# Designing a minibinder against an RCK C-terminal domain-containing protein

A tryptophan on a long loop was the landmark of this site on the target, an RCK C-terminal domain-containing protein. Nearby lay a short helix and a stretch of strands. All structures and binding outcomes here were computed, and none was measured.

Target sequence: MKLFQRKILVQAFQLPLWGQSADEIPPQWLVRRLQSGDLEVNRLGGLTMATPFGVQSCAAGDIVLLTDDDTIQFAKPEDLAKFEVVTGDQLLKAA

Starting binder: SKEELEELFEEMIEEVREELLEKLAERAGEMSEEEQERIMMAFEGQANLLMKVFKAVIETSTSEEDVRKTLIIFYRSLRKFVEI

A model of the two together, with the target as the first chain:
Amino acid sequence: MKLFQRKILVQAFQLPLWGQSADEIPPQWLVRRLQSGDLEVNRLGGLTMATPFGVQSCAAGDIVLLTDDDTIQFAKPEDLAKFEVVTGDQLLKAA
Amino acid sequence: SKEELEELFEEMIEEVREELLEKLAERAGEMSEEEQERIMMAFEGQANLLMKVFKAVIETSTSEEDVRKTLIIFYRSLRKFVEI
Repeated sequence: MKLFQRKILVQAFQLPLWGQSADEIPPQWLVRRLQSGDLEVNRLGGLTMATPFGVQSCAAGDIVLLTDDDTIQFAKPEDLAKFEVVTGDQLLKAA
Repeated sequence: SKEELEELFEEMIEEVREELLEKLAERAGEMSEEEQERIMMAFEGQANLLMKVFKAVIETSTSEEDVRKTLIIFYRSLRKFVEI
């Protein structure tokens, strides 16, 4: 049996939980998309974006991901367990 | 000035907040108190997030025009709370 795995590097920012103020300053890649209007706030405490296949949205406490192809994706906080945290040392060894 | 733009955004947020409260009051019989509270808490959280971003934009931007564009975009985004 042959199994193949593709790993991608993502940057993640968790939106404030419901009823909380933001504790972290958003990263620049998120700031730029808010400035451009590509990402908009919504009534669920999350963000909304348009895609070629429709409108995507998330809610308070959800995760905004920036993938290595400069694409925004939304994830539920419980889905972070599917990711491995990468250290700077690991990045240097892979280069 | 940068302080004037921050004050303007604060005024815009307050304008939207007051209108949202009026809209929610008009629909109080159609909507639970819990749902109304959730909408208001989402508004306050999102306004707080956008103000933090706006302040960061002011500190890093060299273009007053870009800051004004950001202000307009953020205002329009918050207005969506009251347009339904």

The binder's second helix ran from that tryptophan, target W18, to the target helix bearing V31, L34 and Q35. Its third helix met target L34 to S36 and E40 to R43. Each design was built on the incumbent, the best so far, and compared with it. Mutations always refer to the binder.

## Design 1: M41Q, F74Y

Here is what M41Q and F74Y did to the binder: they lowered its predicted affinity. Q41 kept methionine's contacts with target W18 and G19, and Y74 added hydrogen bonds to the backbone of target L34 and Q35. Binder T70, S77 and F81 lost their hydrogen bonds, however, so the gain may have been only a trade. The starting binder stayed the incumbent.

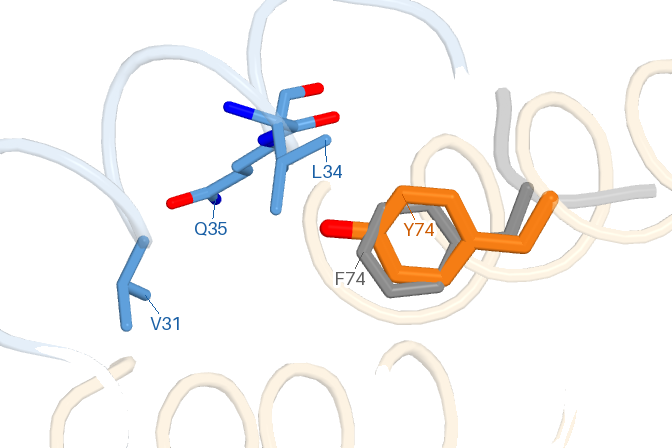
F74Y beside target V31, L34 and Q35, with the old side chain gray, the new one orange and target residues blue. Dashes in these pictures mark polar contacts in a single prediction; the description keeps to bonds found in a majority of the models.

## Design 2: A56V, F74W

Through A56V and F74W the binder was modified, and its predicted affinity rose. V56 reached target V31, which alanine had not steadily touched. W74 still rested against target L34 and also bonded to its backbone, as an indole NH can. The same hydrogen bonds vanished as in design 1, so their loss alone could not explain that decline. This became the incumbent.

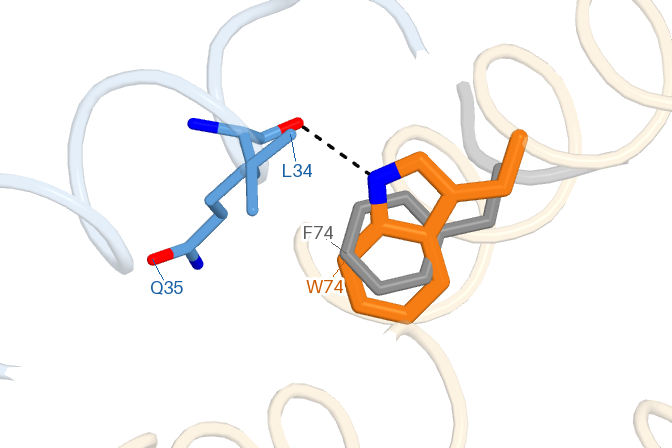
F74W beside target L34 and Q35.

## Design 3: L49F, L50M, V53L, F81W

The L49F, L50M, V53L and F81W substitutions sharply reduced predicted affinity. No reliable binding arrangement emerged. L49, L50 and V53 had faced a hydrophobic patch including target P26, V31, L34 and V41, while F81 lay against target N42 and R43. The replacements were also hydrophobic, so bulk or shape may have been the problem.

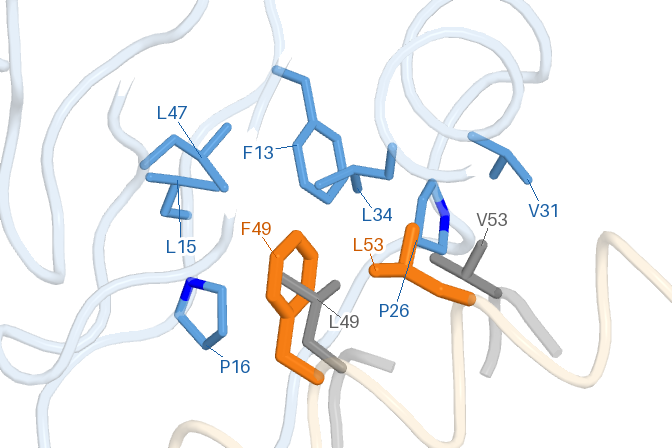
L49F and V53L near target F13, P26, V31 and L34.

## Design 4: Q46Y, N48Q, V57E, T60E

In the Q46Y, N48Q, V57E, T60E variant, modelled recognition was far poorer than in the incumbent. The binder found no dependable placement. Q46 had bonded to the backbone of target N42 and G46, a job poorly suited to tyrosine. N48, V57 and T60 had sat by target S21, Q35 and Q28 respectively, and changes there may also have contributed.

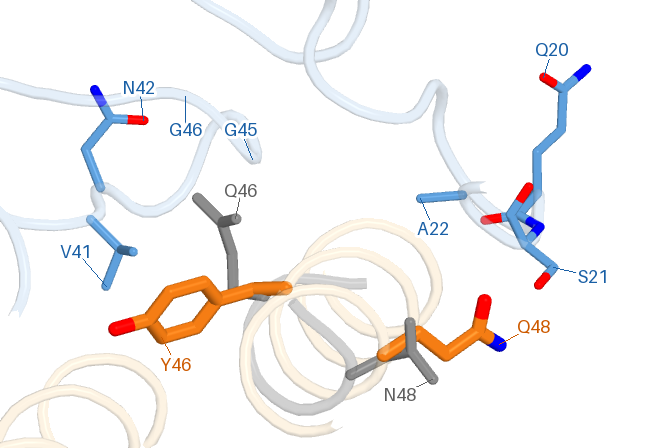
Q46Y and N48Q near target S21, A22, N42 and G46.

## Design 5: L24I, G45S, V53S

Here is what L24I, G45S and V53S did: they raised predicted affinity. G45 had only grazed target Q20, whereas S45 hydrogen-bonded to the backbone of target L17, G19 and Q20. A small polar side chain plausibly suited the loop's exposed peptide groups. S53 kept target V31 but gave up P26 and L34, and position 24 stayed off the interface. All three mutations entered the new incumbent.

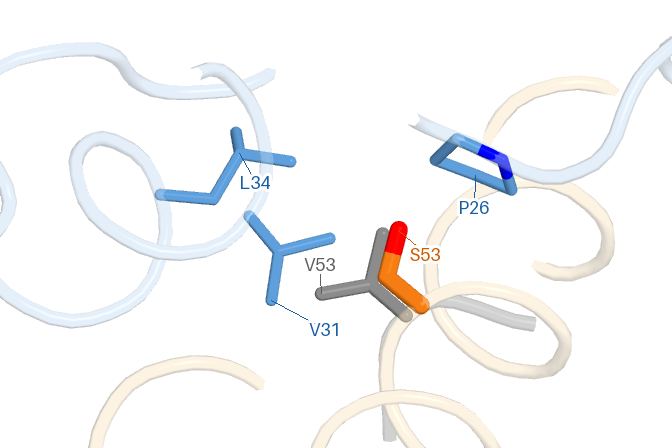
V53S beside target P26, V31 and L34.

## Design 6: L49E, K52N

With L49E and K52N, predicted affinity fell steeply. The complex could not be modelled with confidence. L49 had rested against target F13, a poor neighbor for a carboxylate. K52 had touched target P26 and bonded to the backbone of A22, a reach that the shorter asparagine may have lacked.

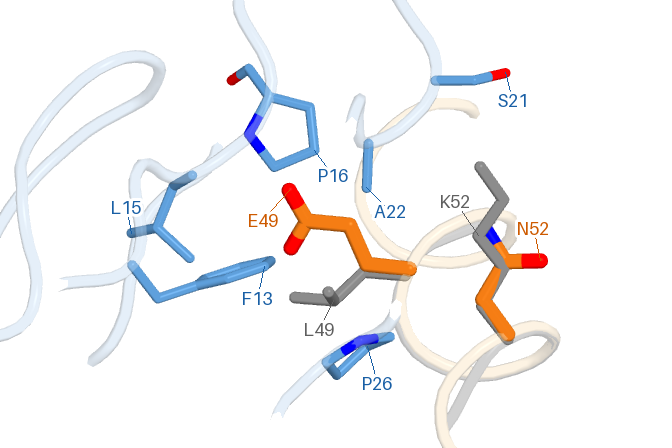
L49E and K52N, laid onto the earlier design's pose, near target F13, A22 and P26.

## Design 7: L50I, S53T, K80L

The L50I, S53T and K80L substitutions greatly reduced predicted affinity. I50 and T53 preserved the contacts with target V41 and V31. L80 kept a backbone bond to target R43 but lost lysine's salt bridge to E40. That was the clearest suspect, although the two new beta-branched residues might also have strained the helix.

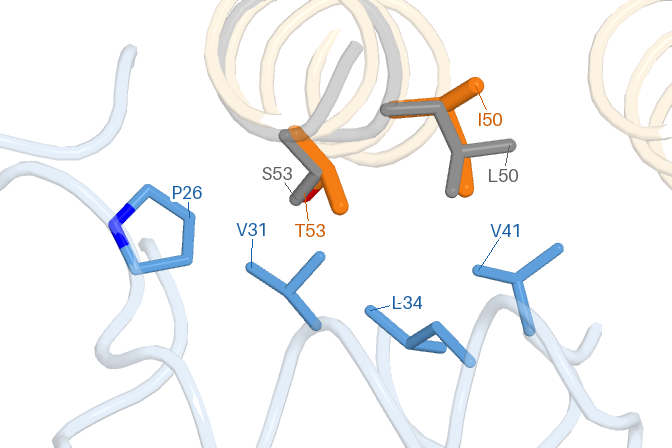
S53T and L50I beside target P26, V31, L34 and V41.

## Design 8: S45F, N48Y, E83Q

In the S45F, N48Y, E83Q variant, predicted recognition was much poorer than in the incumbent. The binder sat differently. F45 exchanged serine's loop bonds for contact with target F13, P16, P26 and L34. Y48 lost the bonds to target S21 and A22, and Q83 left target R43. The aromatic rings apparently displaced the polar anchors that had positioned the helix.

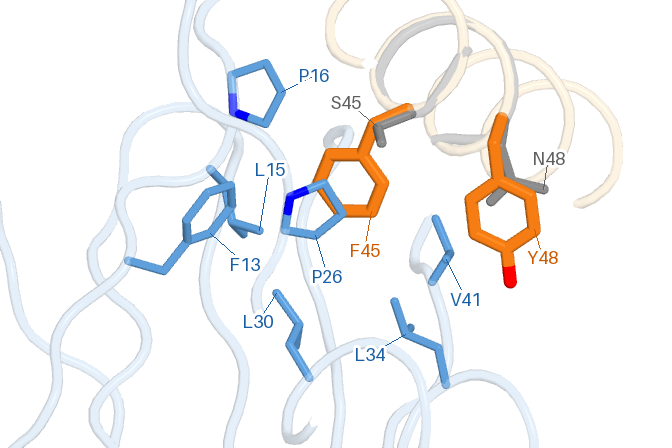
S45F and N48Y near target F13, P16, P26 and L34, with the old binder laid onto the new pose.

## Design 9: A42Y, Q46Y, K52D, S77F

Here is what A42Y, Q46Y, K52D and S77F did: they lowered predicted affinity drastically. Y42 added contact with target R43, but Y46 lost the backbone bonds to target N42 and G46. D52 no longer bonded to target A22, nor F77 to target E40. Added surface seemingly could not replace those polar links.

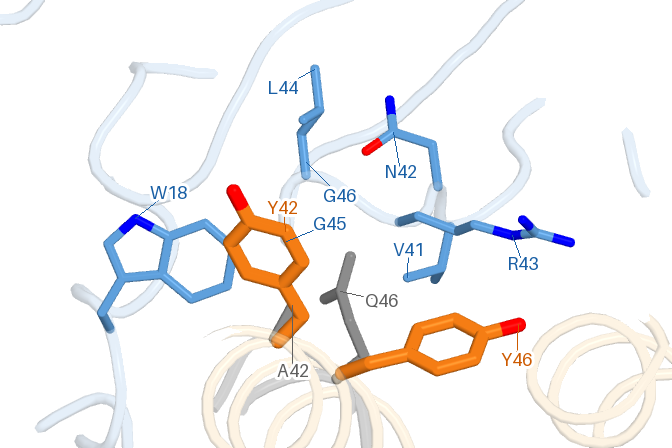
Q46Y and A42Y near target W18, N42, R43 and G46.

## Design 10: S53N, W74S, F81N

Through S53N, W74S and F81N the binder was altered, and its predicted affinity plunged. No trustworthy pose remained. The third helix lost the rings that had covered target L34, Q35, N42 and R43, probably too much packing to spare. The effect of asparagine at 53, opposite target V31, could not be separated out.

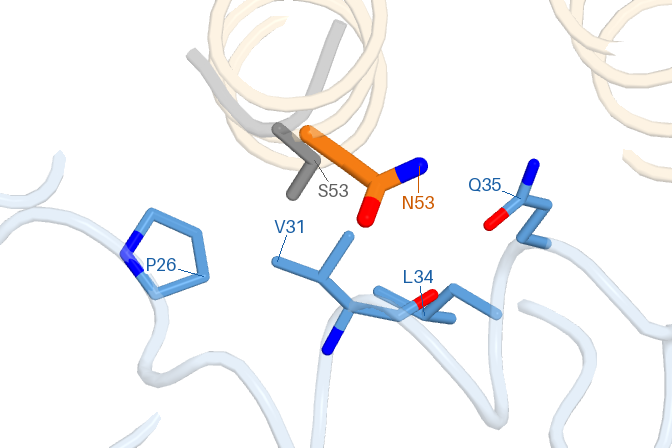
S53N near target P26, V31, L34 and Q35.

## Design 11: S45H, L49E, I84Y

The S45H, L49E and I84Y substitutions severely reduced predicted affinity. The binder's placement was uncertain. Histidine may have been too large for serine's niche in the target loop, and glutamate again replaced the leucine facing target F13. I84 had only brushed target R43.

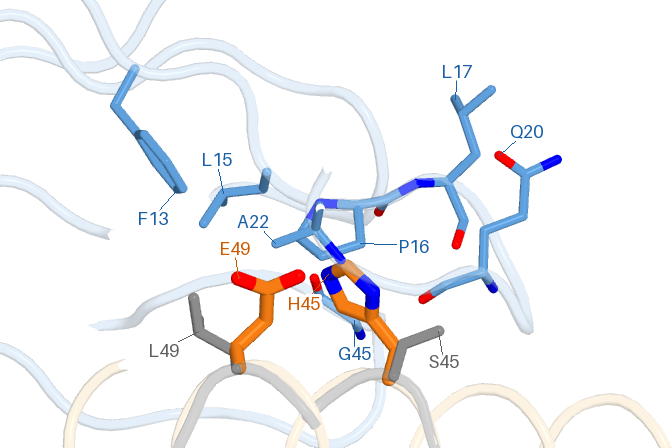
S45H and L49E, laid onto the earlier design's pose, near target F13, L17 and Q20.

## Design 12: A42V, L50G, V56S, F81W

In the A42V, L50G, V56S, F81W variant, computed recognition fell far below the incumbent's. V42 gained target R43 and S56 bonded to target Q28, but W81 lost target N42. G50 gave up target V41, while binder W74 gained that contact and lost its bond to target L34. Glycine probably left a cavity and loosened the helix.

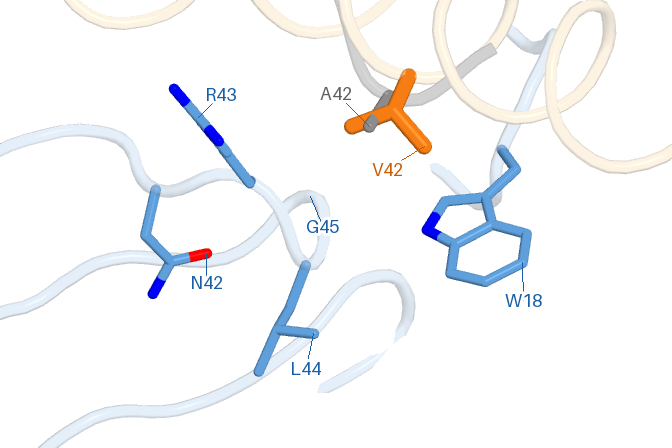
A42V beside target W18, N42 and R43.

## Design 13: N48L, S53M, T70H, E83V

Here is what N48L, S53M, T70H and E83V did: they lowered predicted affinity greatly. M53 spread across target P26, L30, V31 and L34. L48, however, lost the bonds to target S21 and A22, and H70 the bond to target Q35. V83 kept its link to target R43, which needed only backbone. Extra hydrophobic contact again appeared a poor exchange for hydrogen bonds.

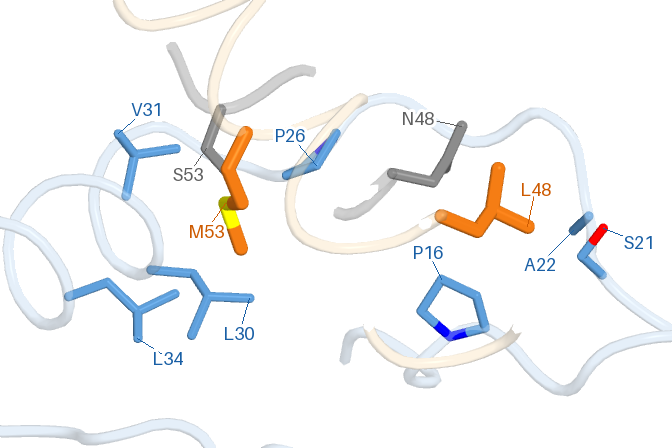
S53M and N48L near target S21, A22, P26, V31 and L34.

## Design 14: R38M, K52Y

With R38M and K52Y, predicted affinity held roughly steady. M38 lay more firmly against target W18 than arginine had. Y52 touched target A22 and P26 but lacked lysine's backbone bond, and binder S77 lost target E40. Gains and losses may have cancelled, and the incumbent was retained.

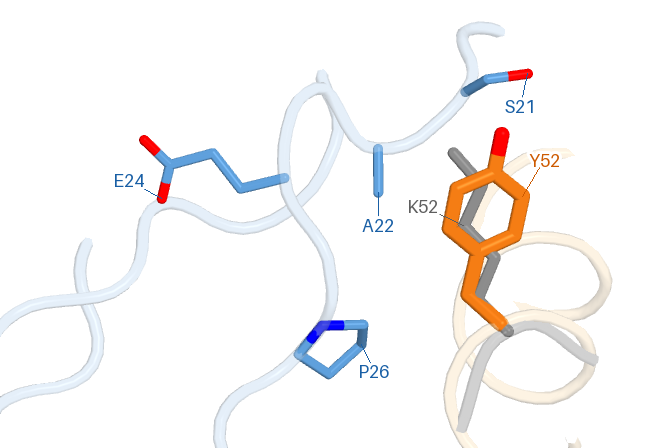
K52Y beside target A22 and P26.

## Design 15: S53F, T60S, I73Q

The S53F, T60S and I73Q substitutions reduced predicted affinity. F53 reached well beyond target V31 to F13, P26, L30 and L34. Q73 bonded to the target helix backbone, and position 60 stayed peripheral. Yet binder S45 lost its bonds to target G19 and Q20, suggesting that bulk at 53 had shifted the helix against the loop.

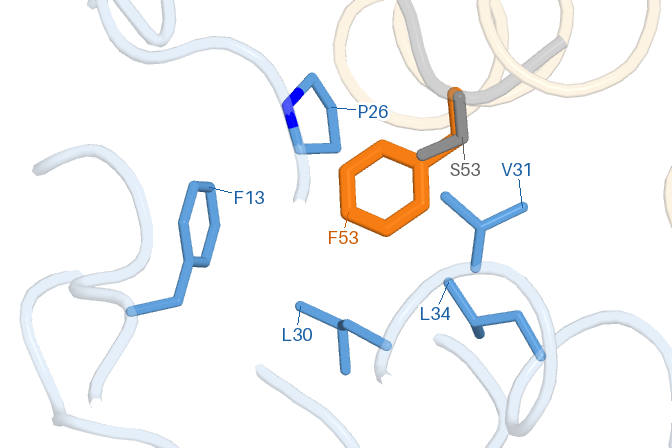
S53F among target F13, P26, L30, V31 and L34.

## Design 16: V57I, F81Y, E83K

In the V57I, F81Y, E83K variant, predicted recognition was poorer than in the incumbent. I57 added target V31, Y81 bonded to the backbone of target N42, and K83 kept its backbone link to target R43. Binder S77 and K80 both lost contacts with target E40, which may have outweighed those gains.

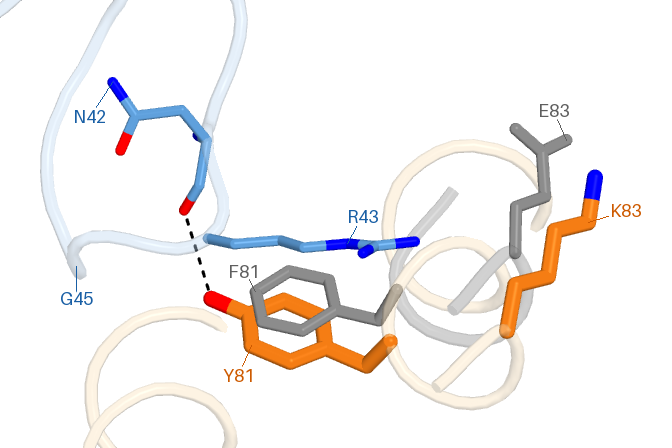
F81Y and E83K beside target N42, R43 and G45.

## Design 17: M41Q, S45N, K52R, I73K

Here is what M41Q, S45N, K52R and I73K did: they raised predicted affinity. N45 bonded to the backbone of target P16, L17 and G19. R52 kept the bond to target A22, added one to the E24 backbone and lay against D23. Its long, positive side chain plausibly suited this acidic stretch. K73 settled against target Q35, while Q41 lost target W18. All four were carried into the new incumbent, with individual credit unresolved.

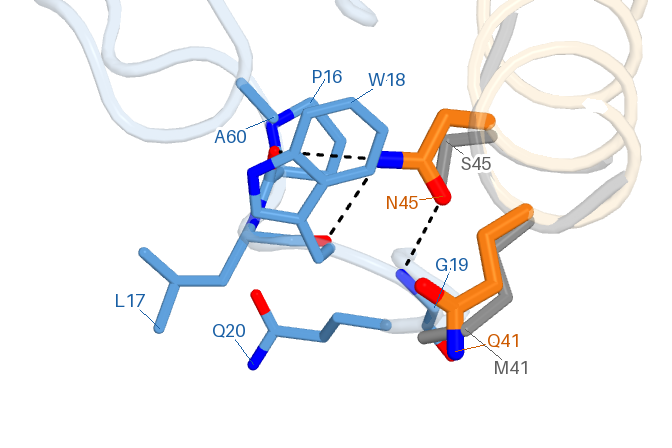
S45N and M41Q beside target P16, L17, W18, G19 and Q20.

## Design 18: N48I, K73I, W74L, K80L

Through N48I, K73I, W74L and K80L the binder was changed, and its predicted affinity fell heavily. I73 still touched target Q35, but I48 and L74 lost the backbone bonds to target A22 and L34, and L80 lost the salt bridge to target E40. Aliphatic side chains could keep contact but not this polar chemistry, which probably explained the drop.

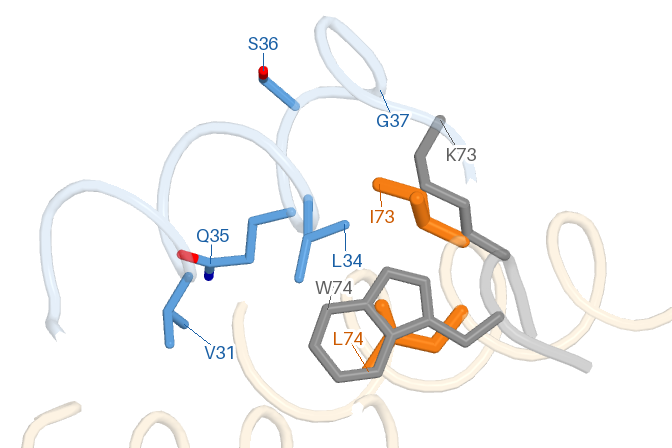
K73I and W74L beside target L34, Q35 and S36.

## Design 19: N48H, W74L, F81I

The N48H, W74L and F81I substitutions reduced predicted affinity. H48 preserved the bond to target A22, and I81 extended from target R43 to V41 and N42. L74 again lost the bond to target L34 and the contact with Q35. Keeping binder K80 and a donor at 48 may explain why the decline was milder than in design 18.

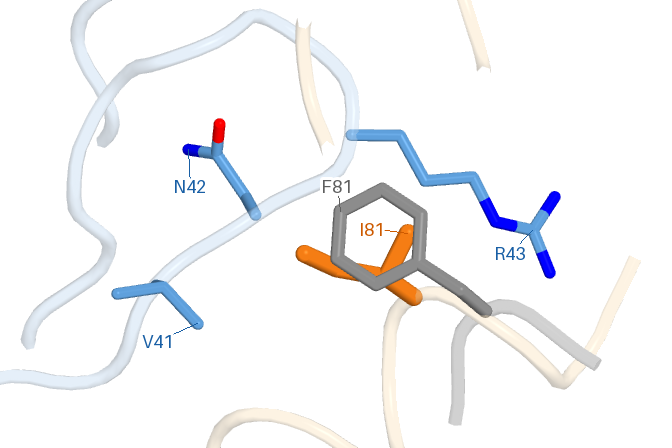
F81I beside target V41, N42 and R43.

## What the target wanted

Design 17 was the best overall, with a confidently modelled interface and predicted binding far better than at the start. It carried L24I, M41Q, G45N, K52R, V53S, A56V, I73K and F74W.

Final binder: SKEELEELFEEMIEEVREELLEKIAERAGEMSEEEQERIMQAFENQANLLMRSFKVVIETSTSEEDVRKTLIKWYRSLRKFVEI

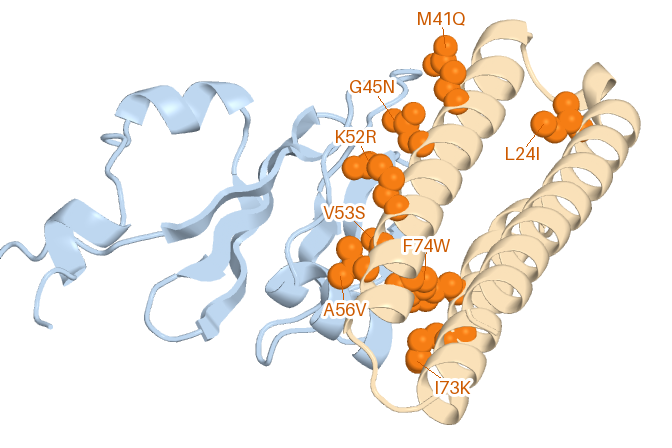
The final complex, with the target pale blue, the binder pale orange and side chains that differ from the start as orange spheres.

Because mutations always came in groups, preferences at single positions remained inferences. The predictions favored binder side chains that hydrogen-bonded to the target's backbone: serine or asparagine at 45 and asparagine at 48 for the W18 loop, glutamine at 46 for target N42 and G46, arginine at 52 for target A22 and E24, and tryptophan at 74 for target L34.

Around these they favored modest packing, with leucines at 49 and 50 against target F13 and V41, and a small residue at 53 and valine at 56 against target V31. Lysine at 80 paired with target E40, and phenylalanine at 81 covered target R43. They disfavored rings at 45 and 46, charge at 49, glycine at 50, bulk at 53, and trading polar anchors for extra hydrophobic contact.